The binder covered a largely helical surface of a DMP19 family protein from Massilia. The surface ran from a hydrophobic patch, past an exposed asparagine, to stretches rich in aspartate and glutamate. The binder itself was a 76-residue miniprotein built from strands and loops.

Target sequence: MEPGARGFMDECYEALEQAGQCIDRIAEPCRSALIVRGAMAIFHNGGCQYFFEGDFPDKPDYAMIVEAFRRVGLTGIADDLAGLVALFPFEAPHLHVEKRMALLDDPSPDFDTARARLDDRVFAIDCDQVDQVLDEYILRTRVR

Starting binder sequence: FLLPLRVAKQTRVPNPDGSYDIAGVVRNETDRDVTARIYPVDRRGRREEVDRQVVPARGSVDFSVTSRYKYIDVRP

Predicted structure:
Amino acid sequence: MEPGARGFMDECYEALEQAGQCIDRIAEPCRSALIVRGAMAIFHNGGCQYFFEGDFPDKPDYAMIVEAFRRVGLTGIADDLAGLVALFPFEAPHLHVEKRMALLDDPSPDFDTARARLDDRVFAIDCDQVDQVLDEYILRTRVR
Amino acid sequence: FLLPLRVAKQTRVPNPDGSYDIAGVVRNETDRDVTARIYPVDRRGRREEVDRQVVPARGSVDFSVTSRYKYIDVRP
Repeated sequence: MEPGARGFMDECYEALEQAGQCIDRIAEPCRSALIVRGAMAIFHNGGCQYFFEGDFPDKPDYAMIVEAFRRVGLTGIADDLAGLVALFPFEAPHLHVEKRMALLDDPSPDFDTARARLDDRVFAIDCDQVDQVLDEYILRTRVR
Repeated sequence: FLLPLRVAKQTRVPNPDGSYDIAGVVRNETDRDVTARIYPVDRRGRREEVDRQVVPARGSVDFSVTSRYKYIDVRP
């Protein structure tokens, strides 16, 4: 069956709208697909800088975002993101945009190296390839 | 979770002088025209120039810049 204008993601966006933009109310496969599509759009628009500069709606723990990448099969990105988040030298980095930005303005060499690696990995996959990964994830999860 | 603009493709080619040639495509995922602000950025978020292009509803525009900075930042 051919997907709609944006593949199977249109159904996921409809579900999110009906849930009042609350990602915690969305079941798989849509939850991880929505998270990954949004995160990759941010990465493609402005790299890790843009990703940490903003907050996702309801400020989910980065571990939720990492898990979403693992579920859809983008495990290299998941590993690199998890490793980078672990280098924040303070608790709950997802809740403290001001502390994240202070670090990004004067990063340690280890953070800078890890950030560059994640940027290279996210830029190695374009948005059509991301959409294909997500369509495949949705199909294999729904068919079960 | 839906951004209005999405960088669909991008390439970056380093030059011998240390600058980068960066090119790509911005897609508008909305039903309205959206002005894209496209500018190079360093890894600390500093920006040099702003290029602005109207991306037609559900359409795309190409961009191309040369910059000392490796990254591009695209915002509505």

Nothing here was measured at the bench: the structures were predicted, and every change in binding was judged from those models.

At the start, the binder's F1 lay in the hydrophobic patch around the target's L16, I23, F56 and P57. Backbone groups of binder L5, V7 and V74 hydrogen-bonded to target N45, while binder R6, R27 and R75 paired with target D131, D128 and E53, respectively.

The first round made L2R/P76D, and predicted binding was improved. In the binder's N-terminal loop, arginine rested against the target's Y13 just as leucine had, and neither residue at the C-terminal position 76 held a steady contact. The contacts therefore did not explain the gain. Both mutations were carried forward.

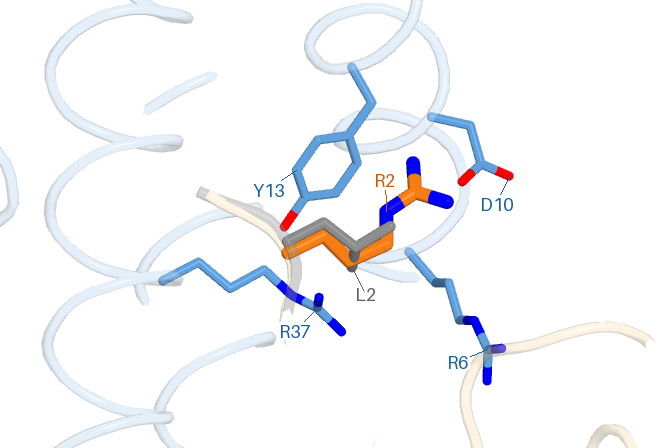
L2R, with the old side chain in gray, the new one in orange and the target's R6, D10, Y13 and R37 in blue. Here and below, any dashes link polar atoms that lie close in one sampled model; the text goes by what most predictions agree on, which may be fewer bonds.

F1D/R6Y, in round 2, scored far below the best design so far, and the binder could no longer be placed with confidence. F1 had filled the hydrophobic patch, where a carboxylate would be costly to bury. R6, on the first strand, had lain along target R37 and C127 and made a salt bridge to D131, which tyrosine cannot do. Either change could have been responsible.

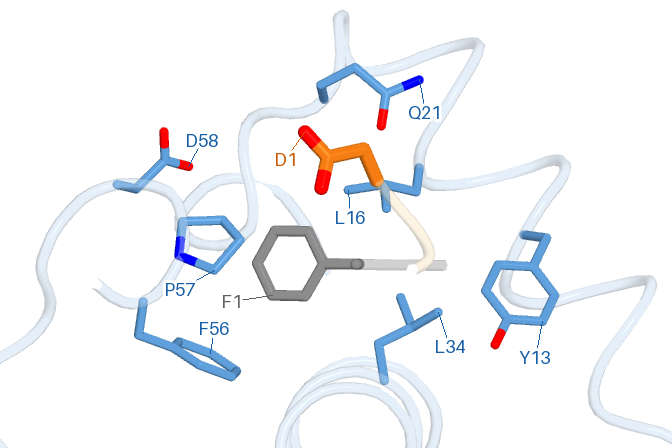
F1D, shown with target Y13, L16, L34, F56 and P57.

Round 3 tried A8D/E29V, which sharply reduced predicted binding. A8, on the first strand, had shared a backbone hydrogen bond with target C127. Aspartate still bonded to that backbone, but brought its negative charge close to target D126. Meanwhile, valine at loop position 29 gave up the salt bridge to target R37. Both changes plausibly worsened the charge match, and both were discarded.

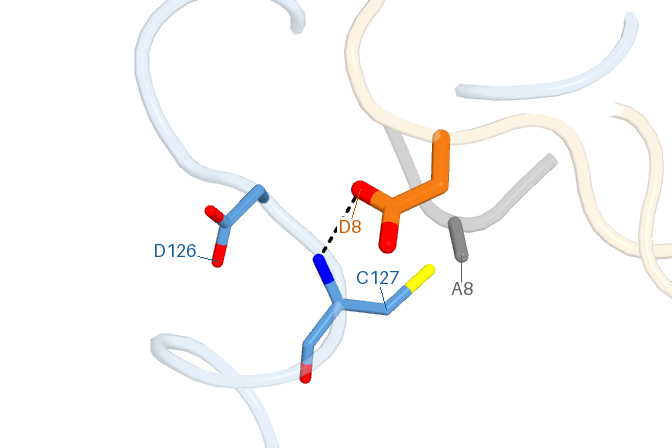
A8D beside target D126 and C127.

With R6F/R27F in round 4, predicted binding again fell steeply. Phenylalanine at position 6 still touched target C127 but could not pair with D131, and at position 27, on the third strand, it lost the bridge to D128 and found no replacement. The binder's A8 also lost its backbone bond to C127. Aromatic rings seemed poor substitutes for positive charge along this acidic edge.

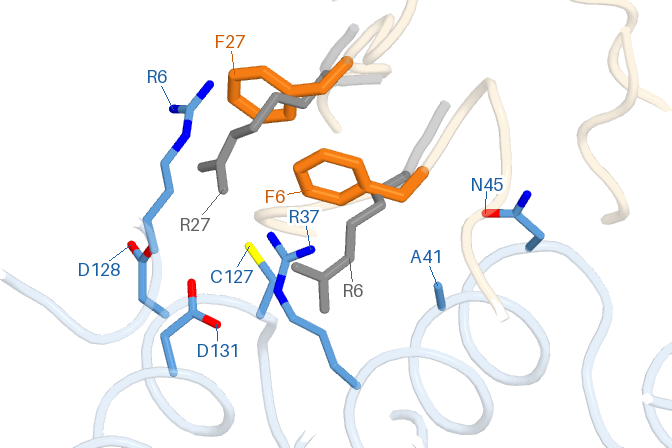
R6F/R27F, with target residues including R37, C127, D128 and D131.

The single mutation R2I, in round 5, scored below the best design so far. Isoleucine still leaned on target Y13, though the neighboring binder F1 lost touch with L16. The branched side chain may have unsettled the N-terminal loop, but the contacts offered little more, and arginine stayed.

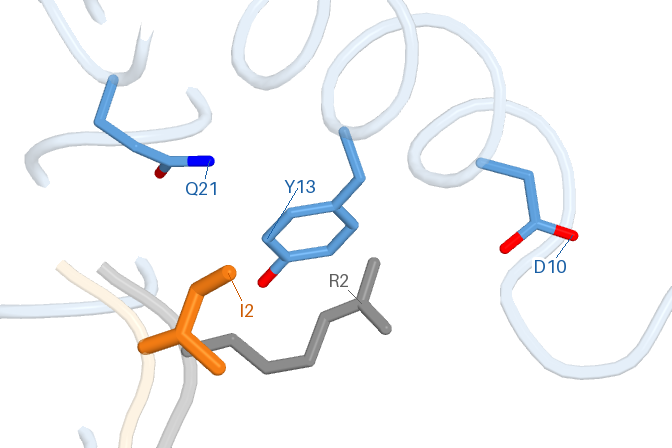
R2I near target D10, Y13 and Q21.

Round 6 made K70R and left predicted binding essentially unchanged. Either side chain reached from this binder loop to form a salt bridge with target D120, so the larger charged group added nothing evident. Lysine was retained.

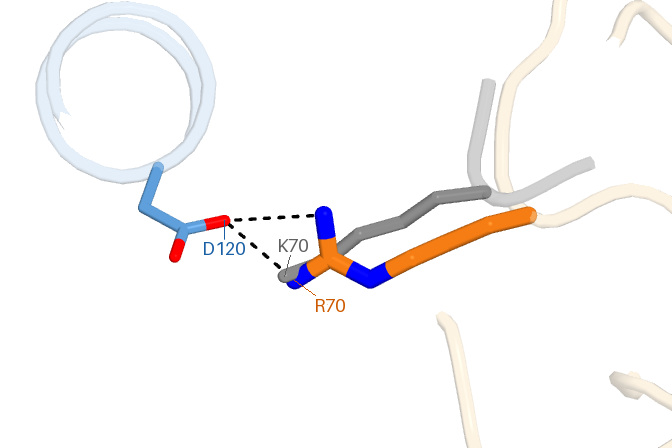
K70R next to target D120.

R12I/R75V followed in round 7, and predicted binding was reduced. R12, on the second strand, had lain against target F123, while R75, on the last strand, had rested on Y50 and paired with E53. Neither shorter replacement kept a steady contact. Binder L5 and V7 also lost their hydrogen bonds to target N45, suggesting that the disturbance spread to the center of the interface.

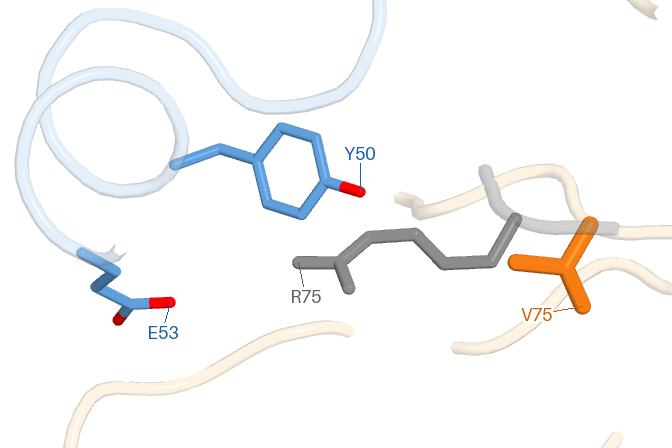
R75V, shown with target Y50 and E53.

In round 8, F1H/R27Q scored about level with the best design so far and was not adopted. Histidine kept a ring against target L16, I23 and P57, although it no longer reached L34 or F56. Glutamine gave up the bridge to D128. That bridge thus appeared dispensable, which pointed toward R6F as the costlier mutation in round 4.

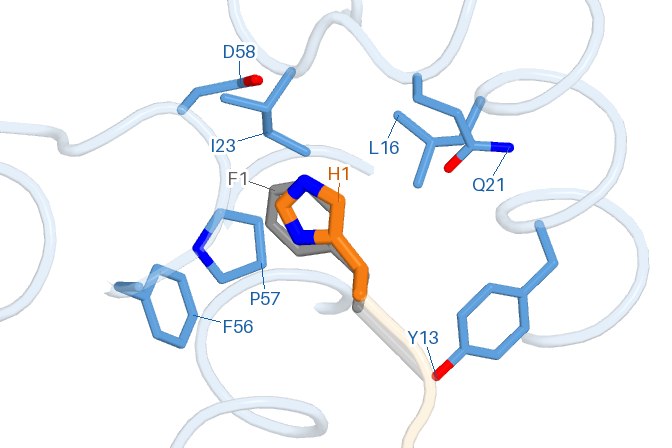
F1H among target L16, I23, F56 and P57.

For R2P/Y71F/V74D, in round 9, predicted binding was about the same, but the binder shifted on the target. Proline still touched target Y13. On the last strand, F71 met Y50, whereas tyrosine had contacted D119, D120 and F123. Binder residues 5, 7 and 74 all lost their backbone bonds to N45, while binder Y69 picked up target Q49 and E53. The new contacts may have offset the losses, and the mutations were set aside.

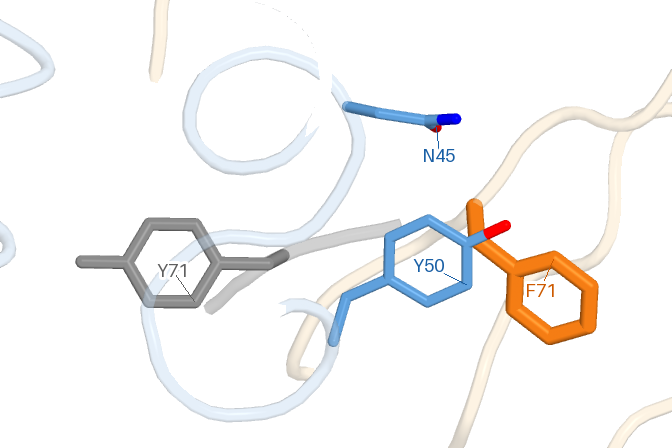
Y71F with target N45 and Y50, the old binder laid onto the new pose.

Round 10 combined R12G/Y71F/R75Y and scored below the best design so far. Glycine left no side chain to meet target F123. F71 stayed against that ring, but lacked the hydroxyl that had bonded to D120. Y75 preserved the contact with target Y50 without the salt bridge to E53, hinting that packing alone was not enough there, although the other mutations clouded that reading.

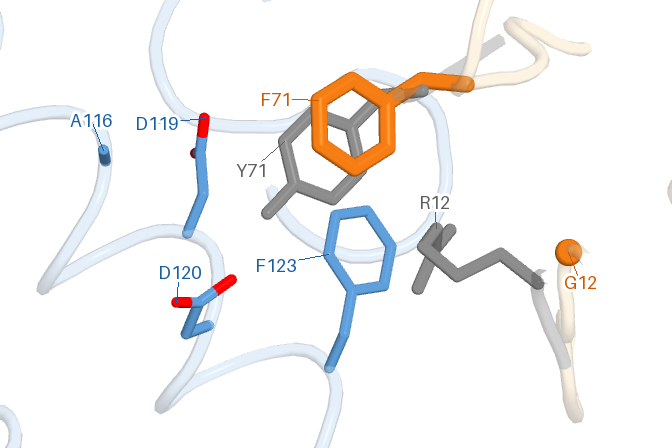
Y71F and R12G near target A116, D119, D120 and F123.

V7T, alone in round 11, improved predicted binding. Valine, on the first strand, had nestled against target H44 and N45 and bonded to N45 through its backbone. Threonine, nearly the same shape, kept that bond and added one from its hydroxyl, probably a better match for the polar asparagine. Nearby, binder A8 let go of C127, while K9 gained a backbone bond to target D126 and a salt bridge to D128. T7 was carried forward.

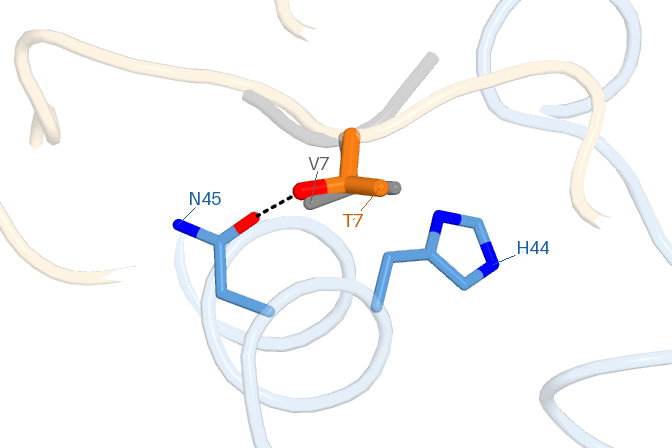
V7T beside target H44 and N45.

Round 12 changed the fourth strand with Y39F/P40A/V41R, and the result scored above the best design so far. None of the original residues had held a steady contact, nor did F39 or A40. R41, however, was long enough to lie along target Q49 and hydrogen-bond to the backbone of G46. That reach may explain the gain, though replacing a proline within a strand could also have helped. Binder contacts from R12 to F123, K70 to D120 and Y71 to D119 lapsed. All three mutations were kept.

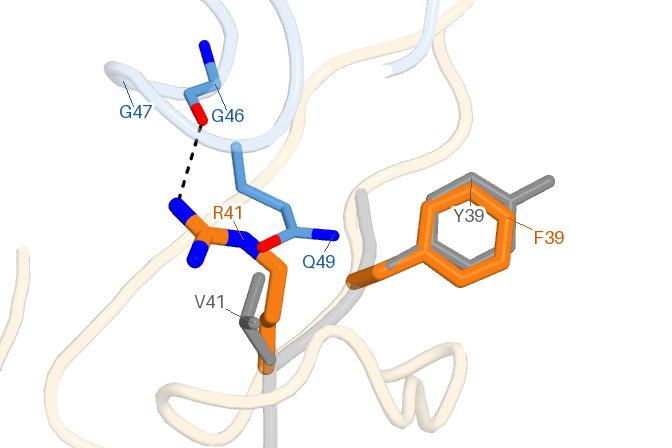
V41R and Y39F, with target G46, G47 and Q49.

R6Y/R27K/R75F came in round 13, and predicted binding was greatly reduced. Y6 lay against target A41 and N45 instead of pairing with D131. K27 kept its positive charge but sat near the like-charged target R37 rather than D128, and F75 touched Y50 without bridging to E53. The hydrogen bonds to N45 from binder L5 and the T7 hydroxyl also disappeared.

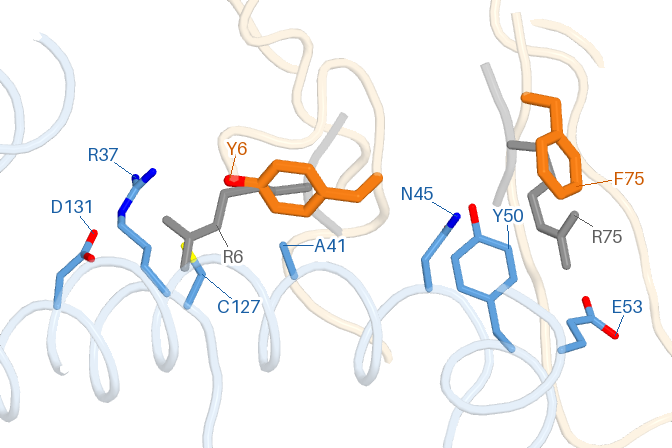
R6Y and R75F, with target residues including A41, N45, Y50, E53 and D131.

After S19T/D51E/T66I in round 14, predicted binding barely moved. These positions, on the third, fifth and sixth strands, had no steady contact with the target before or after, and the mutations were not kept.

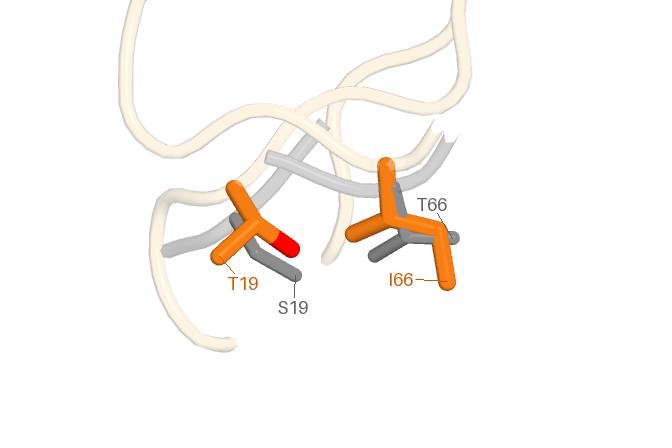
S19T and T66I, with no target residue close enough to be drawn.

Round 15 introduced T7V/R41I, which scored below the best design so far. Valine returned to its place against target H44 and N45, without the hydroxyl bond, and binder K9 released D126 and D128, largely reversing round 11. Isoleucine still touched target Q49 but could not donate a hydrogen bond to G46. The result fitted a preference for polar groups at these sites, though it did not isolate position 41.

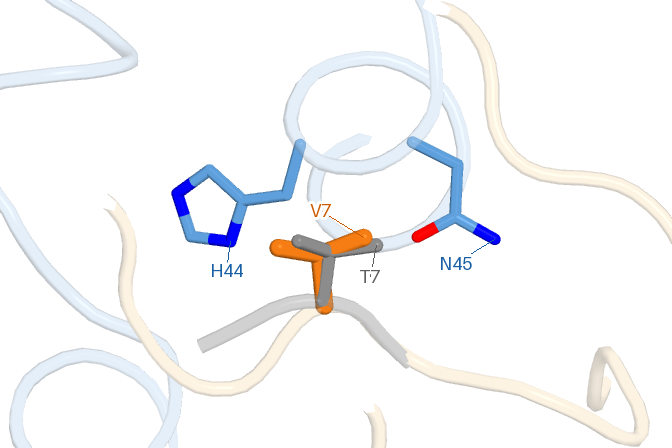
T7V against target H44 and N45.

K9H/G45D/R75G, in round 16, reduced predicted binding. Histidine, in the loop after the first strand, hydrogen-bonded to target D126 but lost lysine's salt bridges to D126 and D128. Binder G45 had only grazed target Q49, and aspartate made no steady contact. Glycine at position 75 abandoned Y50 and E53, and binder L5 and T7 lost their bonds to N45. The round 12 design therefore stood.

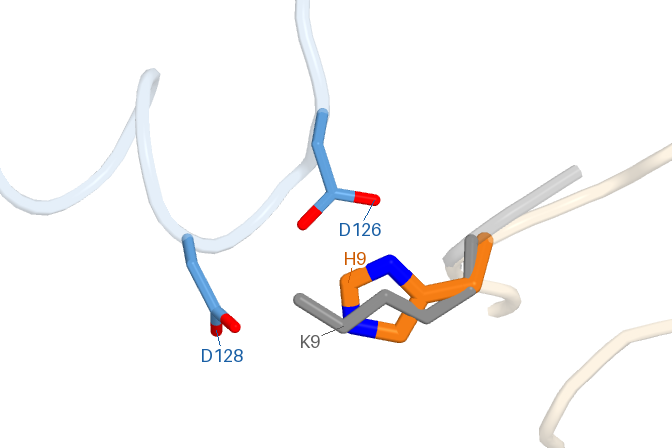
K9H near target D126 and D128.

That design, carrying L2R/V7T/Y39F/P40A/V41R/P76D, was the best overall. Its predicted binding was greatly improved over the start, and its interface was modelled with confidence. In that model, binder R2 also formed a salt bridge with target D10.

Final binder sequence: FRLPLRTAKQTRVPNPDGSYDIAGVVRNETDRDVTARIFARDRRGRREEVDRQVVPARGSVDFSVTSRYKYIDVRD

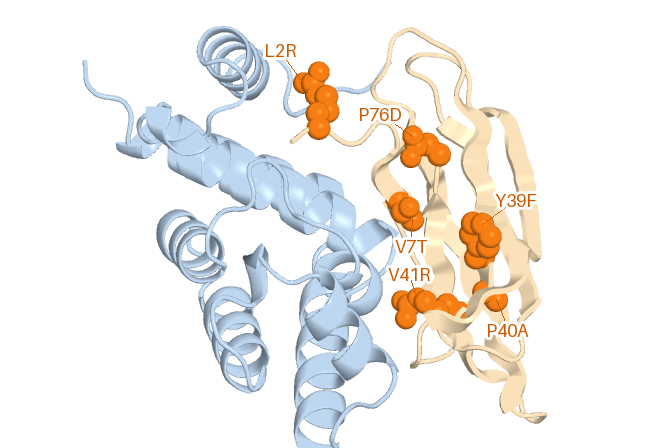
The whole final complex, with the target in pale blue, the binder in pale orange and the side chains that differ from the start as orange spheres.

Taken together, the predictions favored a binder that held target N45 through the backbone at positions 5, 7 and 74, with a threonine hydroxyl at 7. They favored a ring at position 1 for the hydrophobic patch, arginine over isoleucine at 2, and a long hydrogen-bond donor at 41 to reach target G46. Around that center, they favored complementary charges: binder R6 for target D131, K9 for D126 and D128, R75 for E53, and E29 for R37. Every design that replaced R6 scored far lower, and every one that replaced R75 scored lower, although other mutations always came along. The salt bridges from binder positions 27 and 70 seemed to matter less. The changes to avoid, on this evidence, were aromatic rings at 6, uncharged residues at 75, and aspartate either in the hydrophobic patch or beside the target's own D126.